Q: What is the target, and where does the binder sit?

A: It is an anti-sigma factor antagonist from an unclassified Aureispira, possibly just one domain of the protein. The site is a mostly helical surface mixing hydrophobic, polar and charged side chains, and an 84-residue minibinder faces it with helices 2 and 3.

Q: The target sequence is: MTSFIQLIFNMAYSFSKKNDIQILHVDNLLNPLDNQEIIRAVEDKIQENFCEFIVDLDQMDFMNSSGLTFLISILTRSRNAGGDVAIANLSENIKKILLVTRLNSAFSIYENIEDALMFFEKENKDS

The starting binder is: MSVQEELEELKKQVEELIKKYEEEAKKNKFAAADLDILKQMYKDVVAYINDKKKSKKSKEFFVKLQRLRLKALRMSLEELKAQQ

The predicted pose of the binder on its target:
Amino acid sequence: MTSFIQLIFNMAYSFSKKNDIQILHVDNLLNPLDNQEIIRAVEDKIQENFCEFIVDLDQMDFMNSSGLTFLISILTRSRNAGGDVAIANLSENIKKILLVTRLNSAFSIYENIEDALMFFEKENKDS
Amino acid sequence: MSVQEELEELKKQVEELIKKYEEEAKKNKFAAADLDILKQMYKDVVAYINDKKKSKKSKEFFVKLQRLRLKALRMSLEELKAQQ
Repeated sequence: MTSFIQLIFNMAYSFSKKNDIQILHVDNLLNPLDNQEIIRAVEDKIQENFCEFIVDLDQMDFMNSSGLTFLISILTRSRNAGGDVAIANLSENIKKILLVTRLNSAFSIYENIEDALMFFEKENKDS
Repeated sequence: MSVQEELEELKKQVEELIKKYEEEAKKNKFAAADLDILKQMYKDVVAYINDKKKSKKSKEFFVKLQRLRLKALRMSLEELKAQQ
């Protein structure tokens, strides 16, 4: 059913799953209305008892204030549920944006999805 | 400043920004989306003010995040106004 809906509407985001970790793939985070829909999708995953997320930014080279608001919003939701959010596949432009806004200290940032997955696996072992 | 005082200050800042966004949302659907975020943020702040079960550390982290979110939302409001 999800694949059928994606084919009809050409959705701008998708989830994949590895173990208990949701991997959120986004095309961009520039539009506040689209971002609101993605936040609701994350909230639905939390209601399904998934509270650990990796945000894959591989398709993104720019971020505006709506994208920053999005990242903080899903981190807030995940932390309230006892989870965490990691970010993977950052462009150099987005790395600079996170540094100057001090969001780099709030998130675990990894070069690729596999490293972010290892972060969550180590975190679960150490708890 | 105590974490409870910081939460109360945060509440006031969110209330103020909601009022500004309500004006912009009358003419801009993107501002209306951000207004929804602000309204949920207000509910979360009130919940943190009233919840005695949440640790001081948890409340401090929440305040840090919401201050960053307020900064981003203030930037978004100026960007939306500049596109007029």

What kind of evidence do we have?

A: All structures and binding effects here are computed by a structure prediction model, not measured in a laboratory. Each round makes substitutions in the current lead, the best binder so far.

Q: Round 1 is L68M/R69K/E79I. What do those residues do?

A: All sit on helix 3. Binder L68 touches target L103, R69 lies against target T69 and I72 and hydrogen-bonds to S73, and E79 hydrogen-bonds to target S65. The variant is predicted to bind far more weakly and cannot be placed reliably. Isoleucine cannot keep the glutamate's hydrogen bond, which may contribute, but the three effects are inseparable.

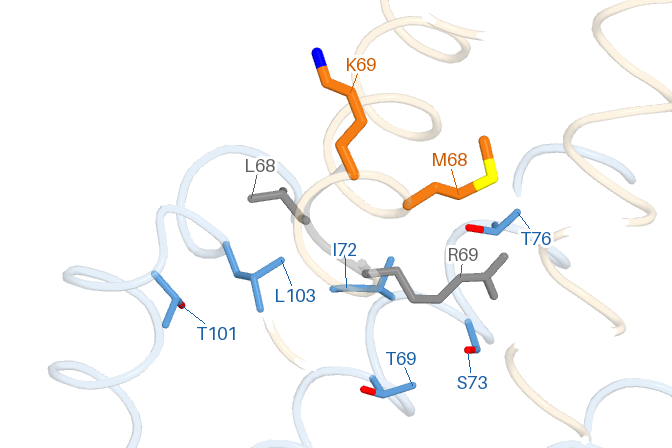
R69K and L68M overlaid on the earlier pose near target T69, I72, S73 and L103, with old side chains gray, new ones orange and target residues blue. Throughout, dashed lines are the polar contacts of just the one model drawn; only those that persist from model to model count as bonds in the text.

Q: What about K29E in round 2?

A: K29, on helix 2, rests against target L33. With glutamate, the design is predicted to bind far more tightly and becomes the current lead. E29 still touches L33. Elsewhere, binder D36 gains a salt bridge with target R40, L65 reaches target I72, and S76 hydrogen-bonds to target S65, previously a backbone bond. The charge reversal may help the binder settle, though its own contact does not explain the gain.

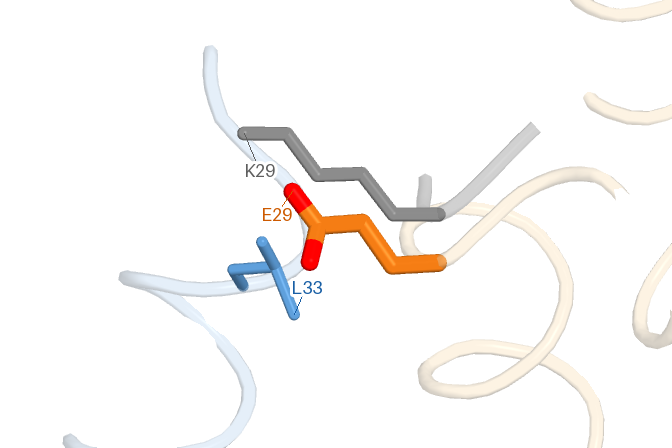
K29E beside target L33.

Q: And S76A in round 3?

A: S76, on helix 3, makes that hydrogen bond to target S65. The alanine version is predicted to bind much more weakly. A76 only grazes S65, binder M75 loses contact with it, and the salt bridge to target R40 disappears. Removing the hydroxyl plausibly loosens this end of the helix in this design.

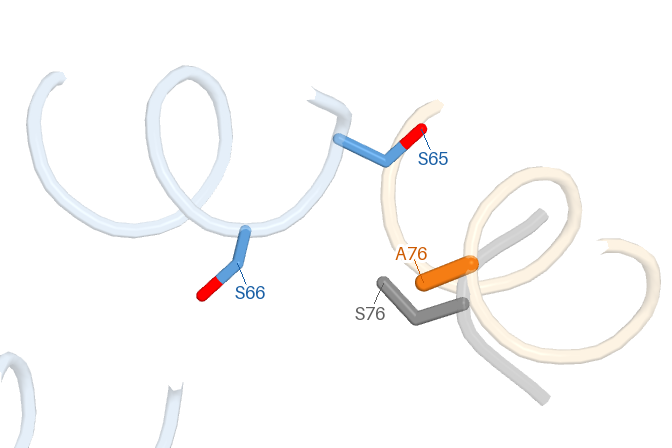
S76A beside target S65 and S66.

Q: Round 4 combines M41A/R69H/M75Q. How does it fare?

A: M41, on helix 2, has no consistent target contact. On helix 3, R69 meets target T69, I72 and S73, and M75 meets target S65. This combination is predicted to bind more tightly, so it joins K29E in the current lead. H69 keeps target T69 and I72 but gives up S73, Q75 keeps target S65, and binder L65 adds target T76. The salt bridge to target R40 and binder S76's hydrogen bond both go, so neither seems indispensable. A compact ring may fit better than arginine, but no substitution can take the credit alone.

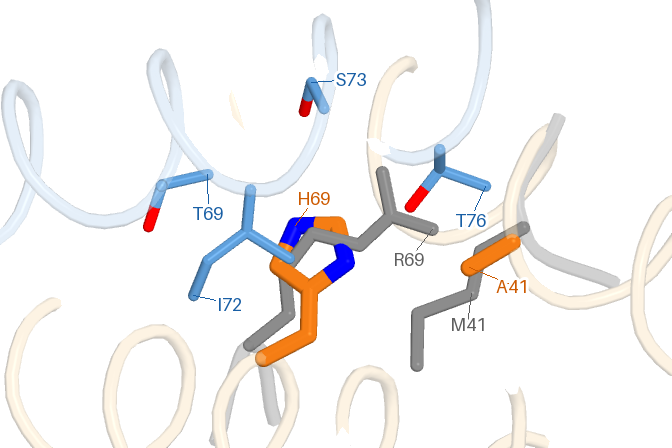
R69H and M41A with target T69, I72, S73 and T76.

Q: What does E79D do in round 5?

A: Binder E79 hydrogen-bonds to target S65. Predicted binding is about the same, and the current lead stays. D79 makes the same bond, suggesting that either length of acidic side chain can reach the serine.

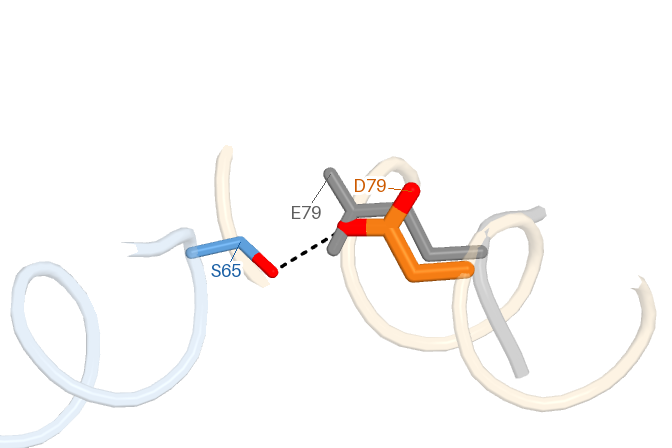
E79D beside target S65.

Q: And round 6, F30I/Y48H/F61T?

A: On helix 2, F30 covers target N31, P32 and L33, and Y48 hydrogen-bonds to target N80. On helix 3, F61 leans on target R79. The result is predicted to bind far more weakly. I30 retains only P32, H48 and T61 scarcely reach their partners, and binder K64 loses a hydrogen bond to target S105. Shrinking three aromatic residues probably sacrifices too much contact surface.

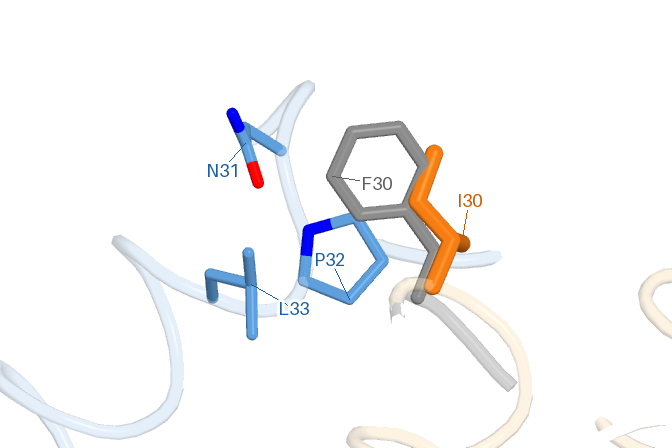
F30I with target N31, P32 and L33.

Q: Round 7 is Q40E. What happens?

A: Q40, on helix 2, lies against target R77. The variant is predicted to bind about as tightly and is not kept. E40 does form a salt bridge with R77, but the cost of stripping water from the charges may offset the attraction.

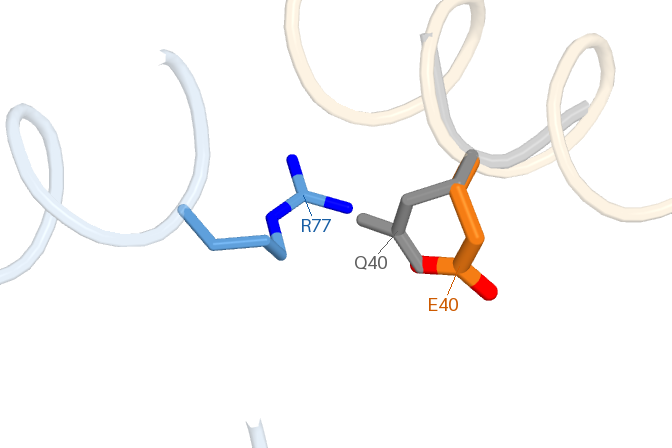
Q40E beside target R77.

Q: What about L65V/L68Y/E79L in round 8?

A: Binder L65 nestles against target I72, L75 and T76, binder L68 meets target R102 and L103, and E79 bonds to target S65. This design is predicted to bind much more weakly, with no dependable bound arrangement. Shorter valine and bulkier tyrosine may spoil the hydrophobic fit, while leucine at 79 has no side-chain group for hydrogen bonding. Their shares are unknown.

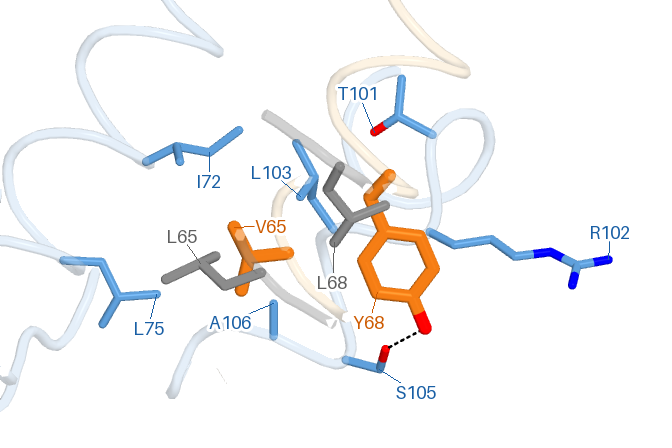
L68Y and L65V with target I72, L75, R102 and L103.

Q: How does H69T fare in round 9?

A: Binder H69 touches target T69 and I72. With threonine, the binder is predicted to bind more weakly. The new residue reaches only I72, binder I37 loses target I39 and T69, and L65 loses target T76, although binder F62 picks that up. Threonine may be too short to fill the space the ring occupies.

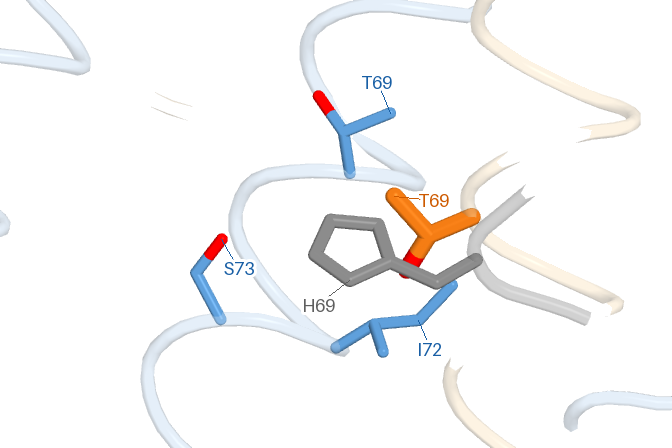
H69T with target T69, I72 and S73.

Q: And F30W in round 10?

A: Binder F30 spans target N31, P32 and L33. Predicted binding is essentially unchanged, so F30 stays. Tryptophan keeps those contacts and adds a hydrogen bond to N31, suggesting that aromatic coverage matters more here than an extra polar interaction.

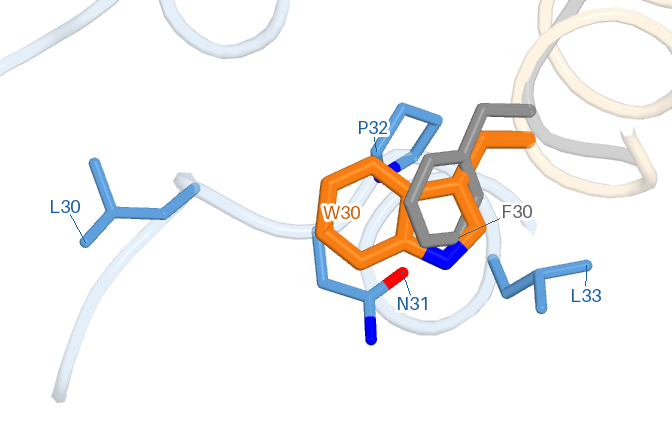
F30W with target L30, N31, P32 and L33.

Q: Round 11 is A72L. Where does that sit?

A: A72, on helix 3, lightly brushes the target's S65, L68, T69 and I72. The leucine variant is predicted to bind more weakly. It gains firmer contact with target L68, but binder L65 loses target T76. The added bulk may wedge the helices apart.

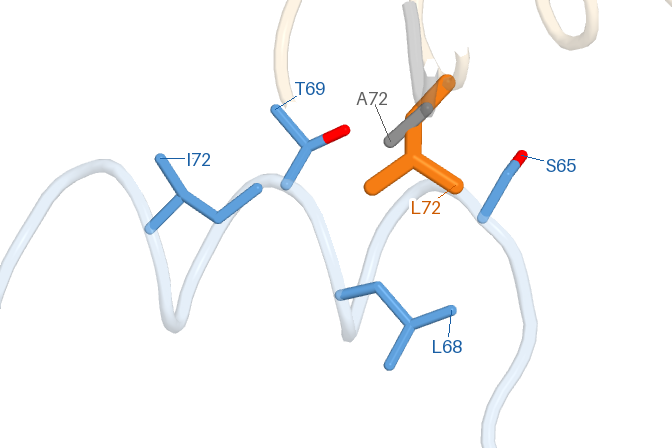
A72L among target S65, L68, T69 and I72.

Q: What does D44N/H69G/S76A do in round 12?

A: D44, on helix 2, forms a salt bridge with target R77 and a hydrogen bond to target N80. H69 contacts target T69 and I72, while S76 now only skims target S65. The trio is predicted to bind far more weakly, and its placement is uncertain. Asparagine removes the charge, and glycine removes the ring and tends to destabilize helices, so several causes are plausible.

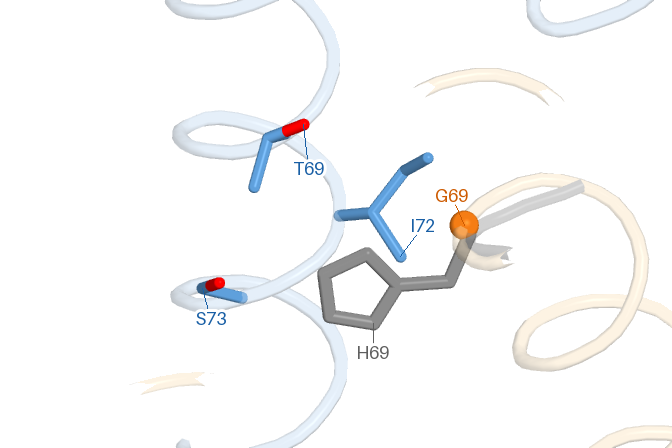
H69G overlaid on the earlier pose near target T69, I72 and S73.

Q: And round 13, Q66N?

A: Q66, on helix 3, hydrogen-bonds to target T76. The asparagine version is predicted to bind much more weakly. N66 hardly reaches T76. It carries the same amide on a chain one carbon shorter, so reach is the likely issue.

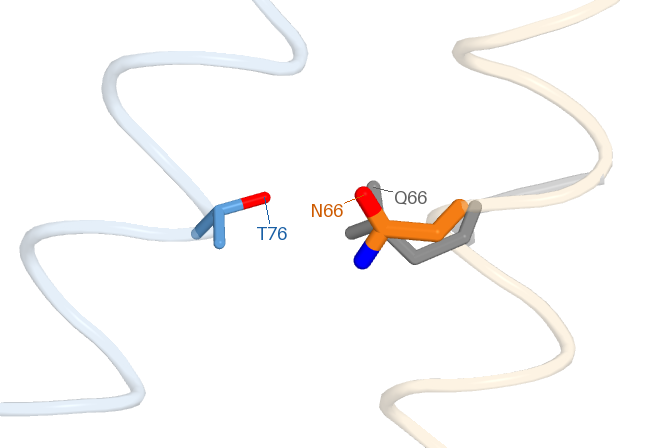
Q66N beside target T76.

Q: Round 14 combines L68I/L73I/Q75M. What happens?

A: Along helix 3, binder L68 touches target R102 and L103, L73 touches target T69, and Q75 touches target S65. This variant is predicted to bind far more weakly. I68 keeps its partners and adds target I72, but I73 and M75 make only glancing contact, and binder L65 loses target T76. Isoleucine branches next to the backbone, which may upset the fit, though the returning methionine could also contribute.

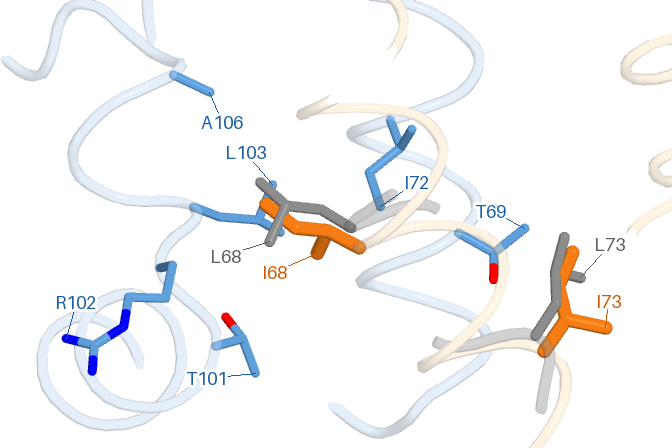
L68I and L73I with target T69, I72, R102 and L103.

Q: What about Q75S in round 15?

A: Binder Q75 rests on target S65. The prediction shows little change in binding, and the current lead stands. Serine makes only faint contact with S65, so close packing from this position appears dispensable.

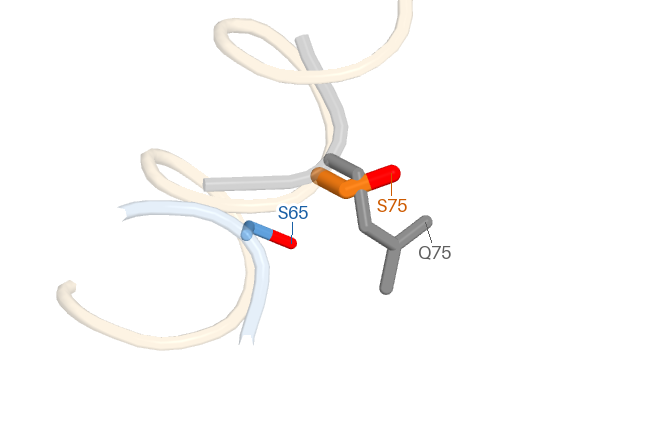
Q75S beside target S65.

Q: How does round 16, E29W/F30A/Q66S, fare?

A: Binder E29 touches target L33, F30 covers target N31 through L33, and Q66 bonds to target T76. The design is predicted to bind much more weakly. W29 still meets L33 and binder D34 gains target P32, but A30 keeps only P32 and S66 has no lasting contact. Lost reach at 66 would agree with round 13, and losing the ring at 30 may add to it.

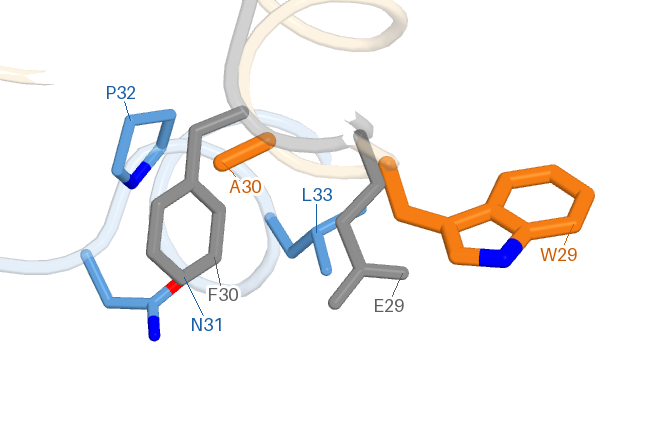
F30A and E29W with target N31, P32 and L33.

Q: And E29D/F61L/K64N in round 17?

A: Binder E29 touches target L33, while on helix 3, F61 meets target R79 and K64 hydrogen-bonds to target S105. The variant is predicted to bind comparably and is not adopted. D29 keeps L33, but L61 and N64 make no persistent contact. Binder H69 gains target S73 and S76 gains target S65, while L65 loses target T76. The contacts at 61 and 64 may be minor, or the gains may compensate.

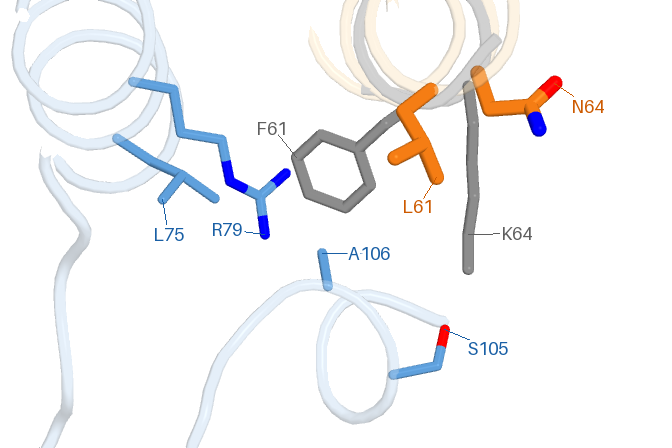
F61L and K64N with target L75, R79, S105 and A106.

Q: Which design is best overall?

A: The round 4 design, carrying K29E/M41A/R69H/M75Q. It is predicted to bind far more tightly than the start, with a confidently modelled interface. Its sequence is: MSVQEELEELKKQVEELIKKYEEEAKKNEFAAADLDILKQAYKDVVAYINDKKKSKKSKEFFVKLQRLHLKALRQSLEELKAQQ

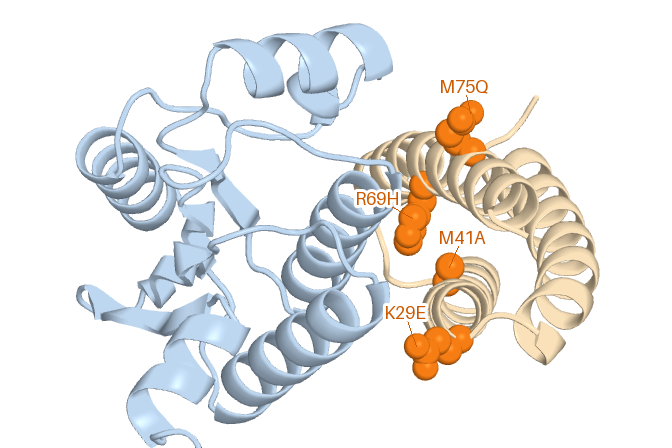
The final complex, with the target pale blue, the binder pale orange and side chains that differ from the start as orange spheres.

Q: What does this target want from a binder?

A: The predictions favor a closely fitted helix 3. Single substitutions support glutamine at 66, long enough to reach target T76, histidine over threonine at 69 against target T69 and I72, and a small residue at 72. Binder leucines 65, 68 and 73 cover the surface around target T69, I72, L75 and L103, though their evidence comes only from combined substitutions. Near target S65, either acidic residue serves at 79, glutamine or serine suits 75, and serine is favored over alanine at 76, at least where it hydrogen-bonds.

On helix 2, the predictions favor an acidic residue over lysine at 29 and an aromatic ring at 30 over target P32. Binder D44 and Y48 supply polar partners for target R77 and N80, although neither is examined alone.

The changes to avoid are shortening Q66, crowding position 72, and replacing several interface leucines or aromatics together. An added salt bridge or hydrogen bond does not by itself mean tighter predicted binding.